# Nanobody edits against a TIGR02450 family Trp-rich protein

The target is a bacterial TIGR02450 family Trp-rich protein.

Target sequence: MDYKKIINSKWTAVNVKNREKHFLVVEKIKKNDPHGILVDYLQIEAVLTKNIYQIPMEQIKDKSKWIVGWKRD

Starting nanobody, numbered sequentially along the chain: QVQLQESGGGLVQAGDSLRLSCTTSGSTSSIQIIGWFRQAPGEEREFGASINVYGITNYADSVKGRFTISRDNAKNTVYLQMNSLKAEDTAVYYCAAGENPYLLTENGYEYWGQGTQVTVSS

Computed backbone of the complex, before any changes:
Amino acid sequence: MDYKKIINSKWTAVNVKNREKHFLVVEKIKKNDPHGILVDYLQIEAVLTKNIYQIPMEQIKDKSKWIVGWKRD
Amino acid sequence: QVQLQESGGGLVQAGDSLRLSCTTSGSTSSIQIIGWFRQAPGEEREFGASINVYGITNYADSVKGRFTISRDNAKNTVYLQMNSLKAEDTAVYYCAAGENPYLLTENGYEYWGQGTQVTVSS
């Protein structure tokens, strides 16, 4: 995945909770972590519920948690 | 069950400071994020601030720089330090808890307190 074009990308959660399987990246922001280091975060929207989560960008790269695209079982 | 109890509300003058507390009890191991929301009369409830189990905080633009959220794990308590209070900060303040540490939106918060009134006179 070319992470420079991550906004509007589609993702599938490996471990589905609250029926939130498919996600859309809606924003990328920078903010300091608790140690004062500037970190990239993604705001991702669950397609079904419209809940928005702010996760560290490094988490989306963890293949045990995220798969690129909206995948079917 | 998770129970949340807010305290520390009251009447203050513009420019004053106030600290709110949110104490959690019950099945607290499921809590991954605590947020403060507020609702002024006749308005929709709005996000103020949140802190998750990793210490990551978020603030609404309207309070950034004036409000600070913190936690004391030993007391199962989250604090909202409110400085430089303005009349527009007048609202009922609610604490809420969620089970996902990255949550930003109100609908994902599962447990709510009854609220505490903050009134800022000019």

All structures and binding outcomes here are computer predictions, not measurements.

## Y102R

The first mutant put arginine in place of the binder's Tyr102, in CDR3. The tyrosine lay against the target's Tyr53, Gln54, Ile55 and Pro56, and formed a backbone-to-backbone hydrogen bond with Gln54.

The edit was predicted to diminish binding sharply, and no reliable bound structure emerged. A flexible, charged side chain was probably a poor substitute for a flat ring on this largely nonpolar stretch of strand.

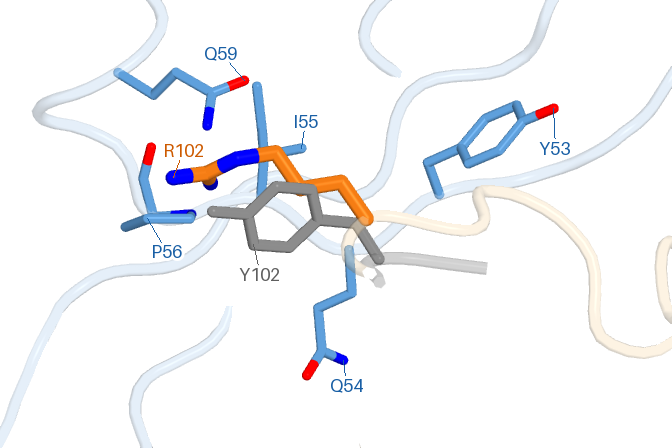
Y102R laid onto the earlier design's pose near target Tyr53 to Pro56, with the old side chain gray, the new one orange and target residues blue. Throughout, dashed lines are the polar contacts of just the one model drawn; the discussion ignores those that don't recur across predictions.

## Y102L

Leucine was tried next at binder position 102, again removing the ring that spanned target Tyr53 to Pro56.

Predicted binding was greatly reduced, and the nanobody could not be placed with confidence. Hydrophobicity alone was evidently insufficient, perhaps because leucine lacks the tyrosine's reach, flat face and polar tip.

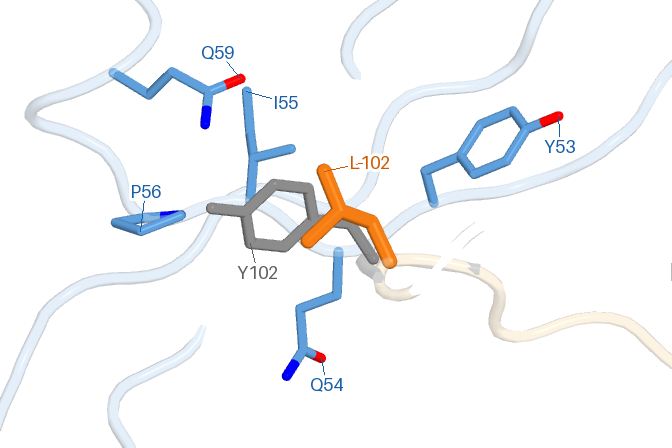
Y102L beside target Tyr53, Gln54, Ile55, Pro56 and Gln59.

## T57W

In CDR2, the binder's Thr57 was changed to tryptophan. The threonine had hydrogen-bonded to target Lys31 through its backbone.

Predicted binding was essentially unchanged, so the parent sequence stayed. Trp57 kept the same bond and added no contacts. A main-chain interaction can survive a large side-chain swap, which probably explained the tolerance.

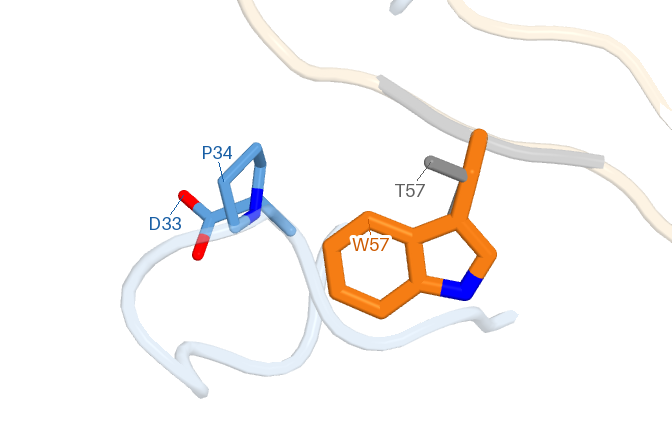
T57W with target Asp33 and Pro34.

## T57S

This mutant shortened binder Thr57 to serine, removing a methyl group from the residue whose backbone met target Lys31.

The predicted effect was neutral, and the threonine was retained. Ser57 made the backbone bond too. With both larger and smaller residues accepted, the side chain here appeared to matter little.

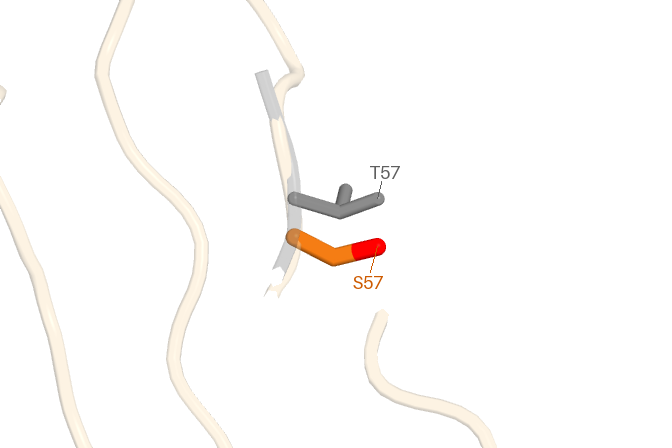
T57S on the binder, with no target residue close enough to be drawn.

## L103V

The binder's Leu103, in CDR3, rested against target Tyr53 and was replaced with valine.

This edit was predicted to boost binding, and the mutant became the parent sequence. Val103 touched the same tyrosine, so no new partner explained the gain. Valine is compact and β-branched, and it may have favored the extended backbone with which the neighboring residues 102 and 104 paired against the target's strand.

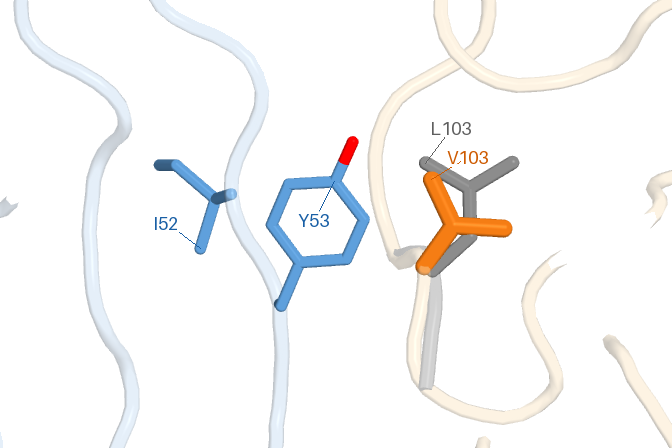
L103V next to target Ile52 and Tyr53.

## T105N

Asparagine replaced the binder's Thr105, further along CDR3. The threonine had hydrogen-bonded to target Asn51 and to the backbone of Ile52, while also packing against Ile52.

The predicted effect was strongly negative. Asn105 kept hydrogen bonds to both partners, but its packing shifted from Ile52 to Asn51. Threonine offers a hydroxyl and a methyl on one short branch, and the result suggested that its nonpolar fit mattered alongside its hydrogen bonds.

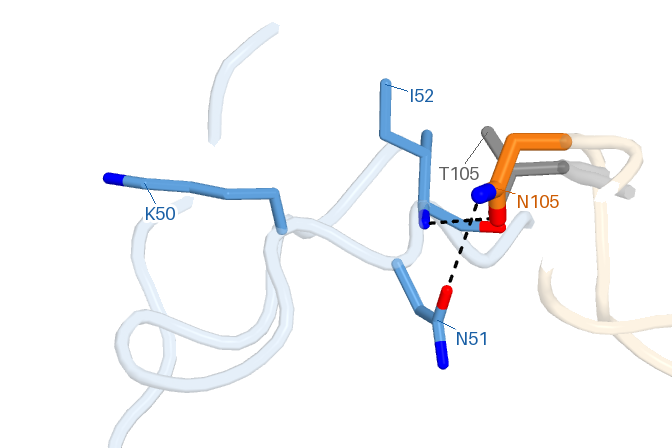
T105N among target Lys50, Asn51 and Ile52.

## V103F

The binder's newly adopted Val103, in contact with target Tyr53, was swapped for phenylalanine.

Predicted binding was severely reduced, with no trustworthy pose to inspect. A neighboring tyrosine does not guarantee useful aromatic stacking. Valine had outperformed leucine and both had outperformed phenylalanine, a trend consistent with limited room at this position.

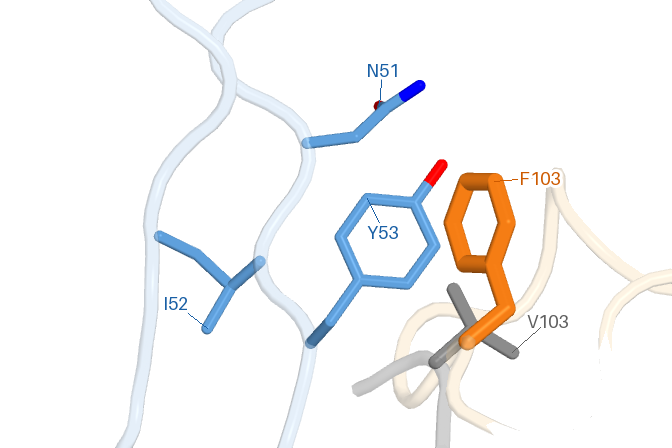
V103F near target Asn51, Ile52 and Tyr53.

## Y102F

This edit removed only the hydroxyl from binder Tyr102, preserving the ring that covered target Tyr53 to Pro56.

It was predicted to diminish binding greatly, and the complex could not be modelled with confidence. That pointed to a role for the hydroxyl, although the tyrosine's only identified hydrogen bond came from its backbone. The contacts therefore left the size of the loss unexplained.

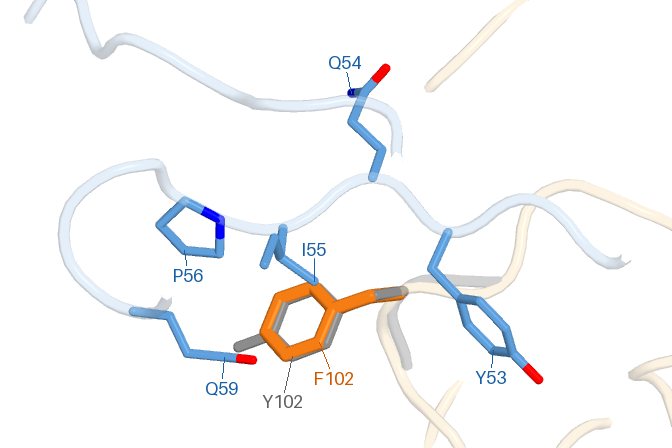
Y102F alongside target Tyr53 to Pro56 and Gln59.

## N58P

Proline was introduced at binder position 58 in CDR2, where asparagine had hydrogen-bonded to both Lys31 and Gln54 of the target.

The predicted effect was large and negative, and no dependable binding arrangement was found. Proline has no side-chain amide to bridge those partners, and it also constrains the backbone and removes its NH. This mutant could not separate lost bonds from a distorted loop.

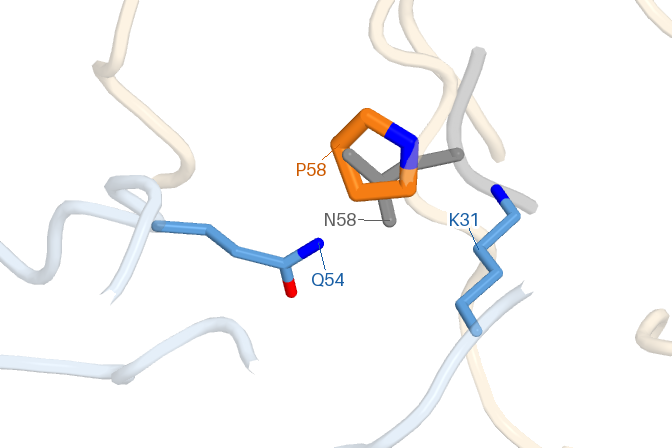
N58P with target Lys31 and Gln54.

## L104R

The binder's Leu104 became arginine. In the parent sequence, this CDR3 leucine nestled against target Gln43, Ile52 and Gln54, and its backbone hydrogen-bonded to that of Ile52.

Predicted binding was heavily reduced, leaving no convincing pose. Although glutamines have polar tips, their methylene groups can join an isoleucine in forming a nonpolar surface. Arginine likely brought too much length and charge to that surface, and may have disturbed the backbone pairing.

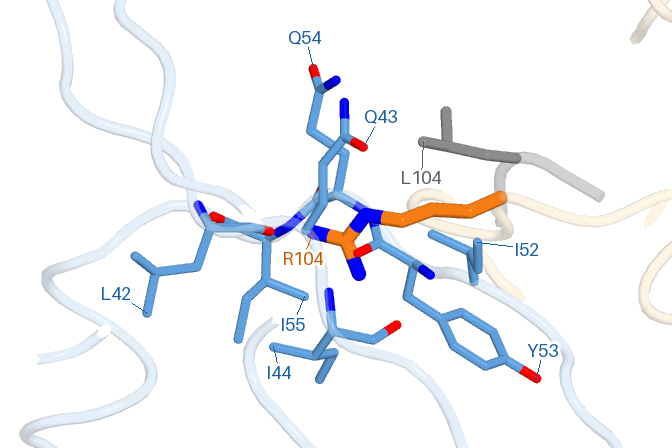
L104R laid onto the earlier design's pose, near target Gln43, Ile52, Tyr53 and Gln54.

## N100Q

Binder Asn100, a CDR3 residue that leaned on target Tyr53, was lengthened by one methylene to glutamine.

The edit was predicted to diminish binding. Gln100 still touched Tyr53, so the contacts did not account for the drop. The shorter amide may have fitted better, or helped shape the loop just ahead of binder Pro101, as asparagine often does before a proline.

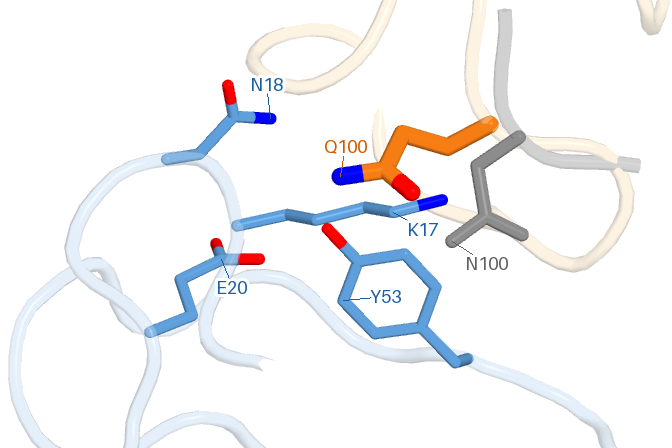
N100Q near target Lys17, Asn18, Glu20 and Tyr53.

## N100L

Another mutant exchanged binder Asn100 for leucine, offering target Tyr53 a nonpolar neighbor of similar shape.

Here the predicted effect was strongly negative, and the nanobody's placement was uncertain. Since glutamine had cost less, the polar amide seemed more important than a match in shape.

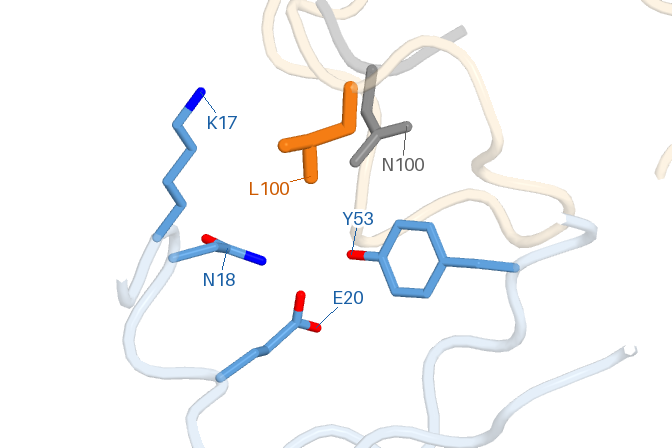
N100L with target Lys17, Asn18, Glu20 and Tyr53.

## N100F

Phenylalanine then took the place of binder Asn100, substituting an aromatic ring for the amide that touched target Tyr53.

Predicted binding was again much reduced, without a credible bound structure. Together, the three replacements suggested that this position needed a short, polar side chain, possibly for the sake of the loop's own conformation.

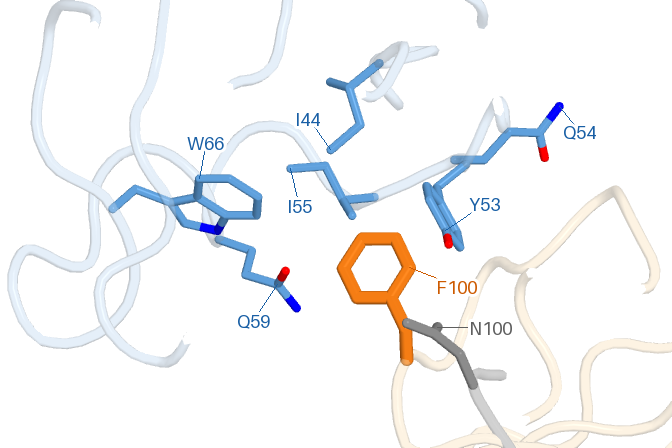
N100F amid target Ile44, Tyr53, Gln54, Ile55, Gln59 and Trp66.

## N107G

The binder's Asn107, in CDR3, only grazed target Asn51. Changing it to glycine removed the side chain altogether.

Predicted binding was improved, and the edit joined L103V in the parent sequence. Gly107 remained in marginal contact with Asn51, while two packing contacts disappeared elsewhere: binder Ile56 with target Pro34, and binder Tyr102 with target Tyr53. The contacts did not explain the gain, but glycine's wider range of backbone angles may have eased strain in the loop.

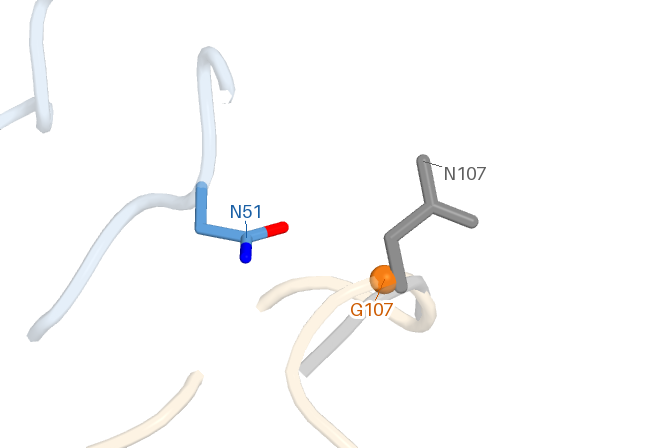
N107G beside target Asn51.

## T105M

Methionine was substituted for binder Thr105, which hydrogen-bonded to target Asn51 and the Ile52 backbone and also packed against Ile52.

This was predicted to diminish binding drastically, and no pose could be trusted. Methionine is longer and has no hydroxyl. With both a polar and a nonpolar replacement faring poorly, the site appeared to need threonine's compact combination of the two properties.

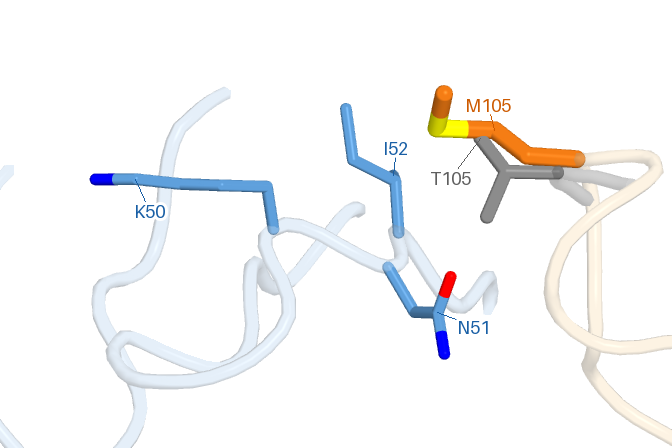
T105M near target Lys50, Asn51 and Ile52.

## I56V

In CDR2, binder Ile56 was trimmed by one carbon to valine. By this stage the isoleucine no longer packed on target Pro34 and only brushed Lys31 and Tyr41.

The predicted effect was positive, so the edit was carried forward with L103V and N107G. Val56 restored the contact with Pro34. The smaller branched side chain may have let CDR2 settle more comfortably against the proline's nonpolar ring.

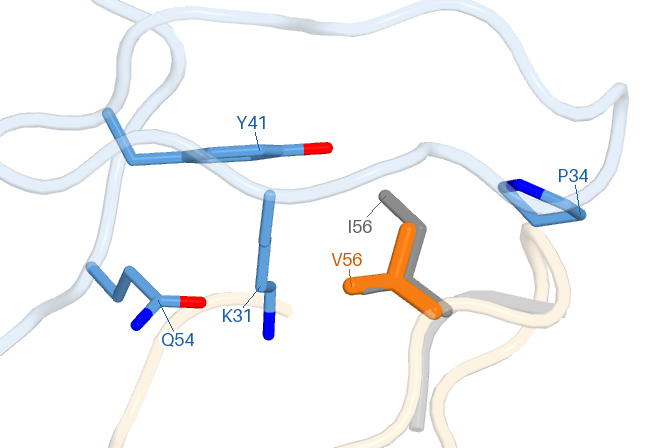
I56V with target Lys31, Pro34, Tyr41 and Gln54.

## Y102N

Binder Tyr102 was changed to asparagine. In the current parent sequence, the tyrosine once more covered target Tyr53 through Pro56 and paired with the Gln54 backbone.

Predicted binding was sharply reduced. Asn102 preserved the backbone bond and touched Gln54 and Ile55, but lost Tyr53 and Pro56. Main-chain pairing and a small polar group thus seemed insufficient. Considered with the arginine, leucine and phenylalanine mutants, this suggested that the site needed the whole tyrosine, both ring and hydroxyl.

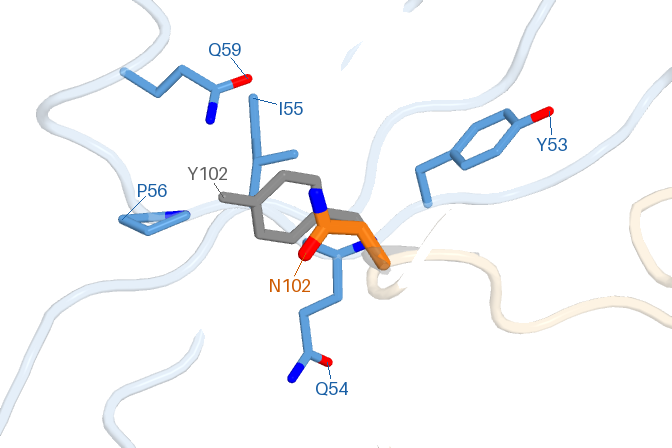
Y102N against target Tyr53 to Pro56 and Gln59.

## The resulting design and what the target wants

The best design combined I56V, L103V and N107G. Its predicted binding was greatly improved over the start, though the modelled interface was only moderately confident.

Final nanobody: QVQLQESGGGLVQAGDSLRLSCTTSGSTSSIQIIGWFRQAPGEEREFGASINVYGVTNYADSVKGRFTISRDNAKNTVYLQMNSLKAEDTAVYYCAAGENPYVLTEGGYEYWGQGTQVTVSS

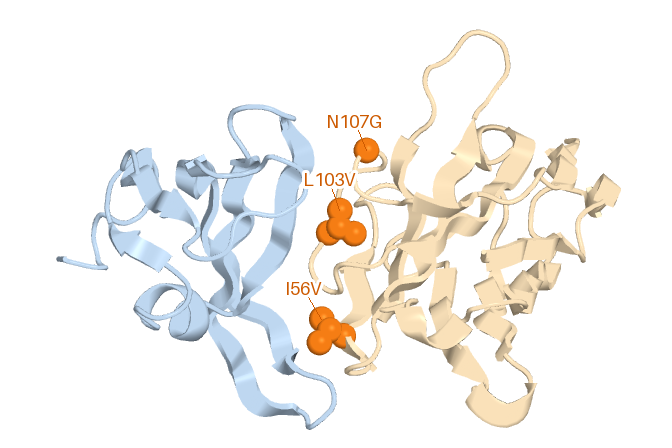
The whole final complex, with the target pale blue, the binder pale orange and side chains that differ from the start as orange spheres.

The predictions favored a CDR3 lying along the target's strand from Asn51 to Pro56, with binder residues 102 and 104 pairing with the backbones of target Gln54 and Ile52. On the binder, they favored tyrosine at 102 to span that strand, compact valine at 103 and short, polar asparagine at 100 against target Tyr53, and threonine at 105 for both hydrogen bonding and packing. Nonpolar Leu104 looked worth keeping, although it was compared only with arginine. Glycine was preferred to asparagine at 107, and in the final model the backbone of binder Gly108 also hydrogen-bonded to target Asn51.

CDR2 supplied a second patch, where the predictions favored a small hydrophobic residue at 56 against target Pro34. Binder Asn58 bridged target Lys31 and Gln54, while position 57 contributed through its backbone and tolerated both serine and tryptophan.

The changes to avoid, on this computed evidence, were replacing Tyr102 or Thr105, adding length or hydrophobicity at 100, placing a bulky ring at 103, and introducing arginine at 104 or proline at 58. Every predicted gain came from a smaller side chain beside the main anchors, with the anchors themselves left intact.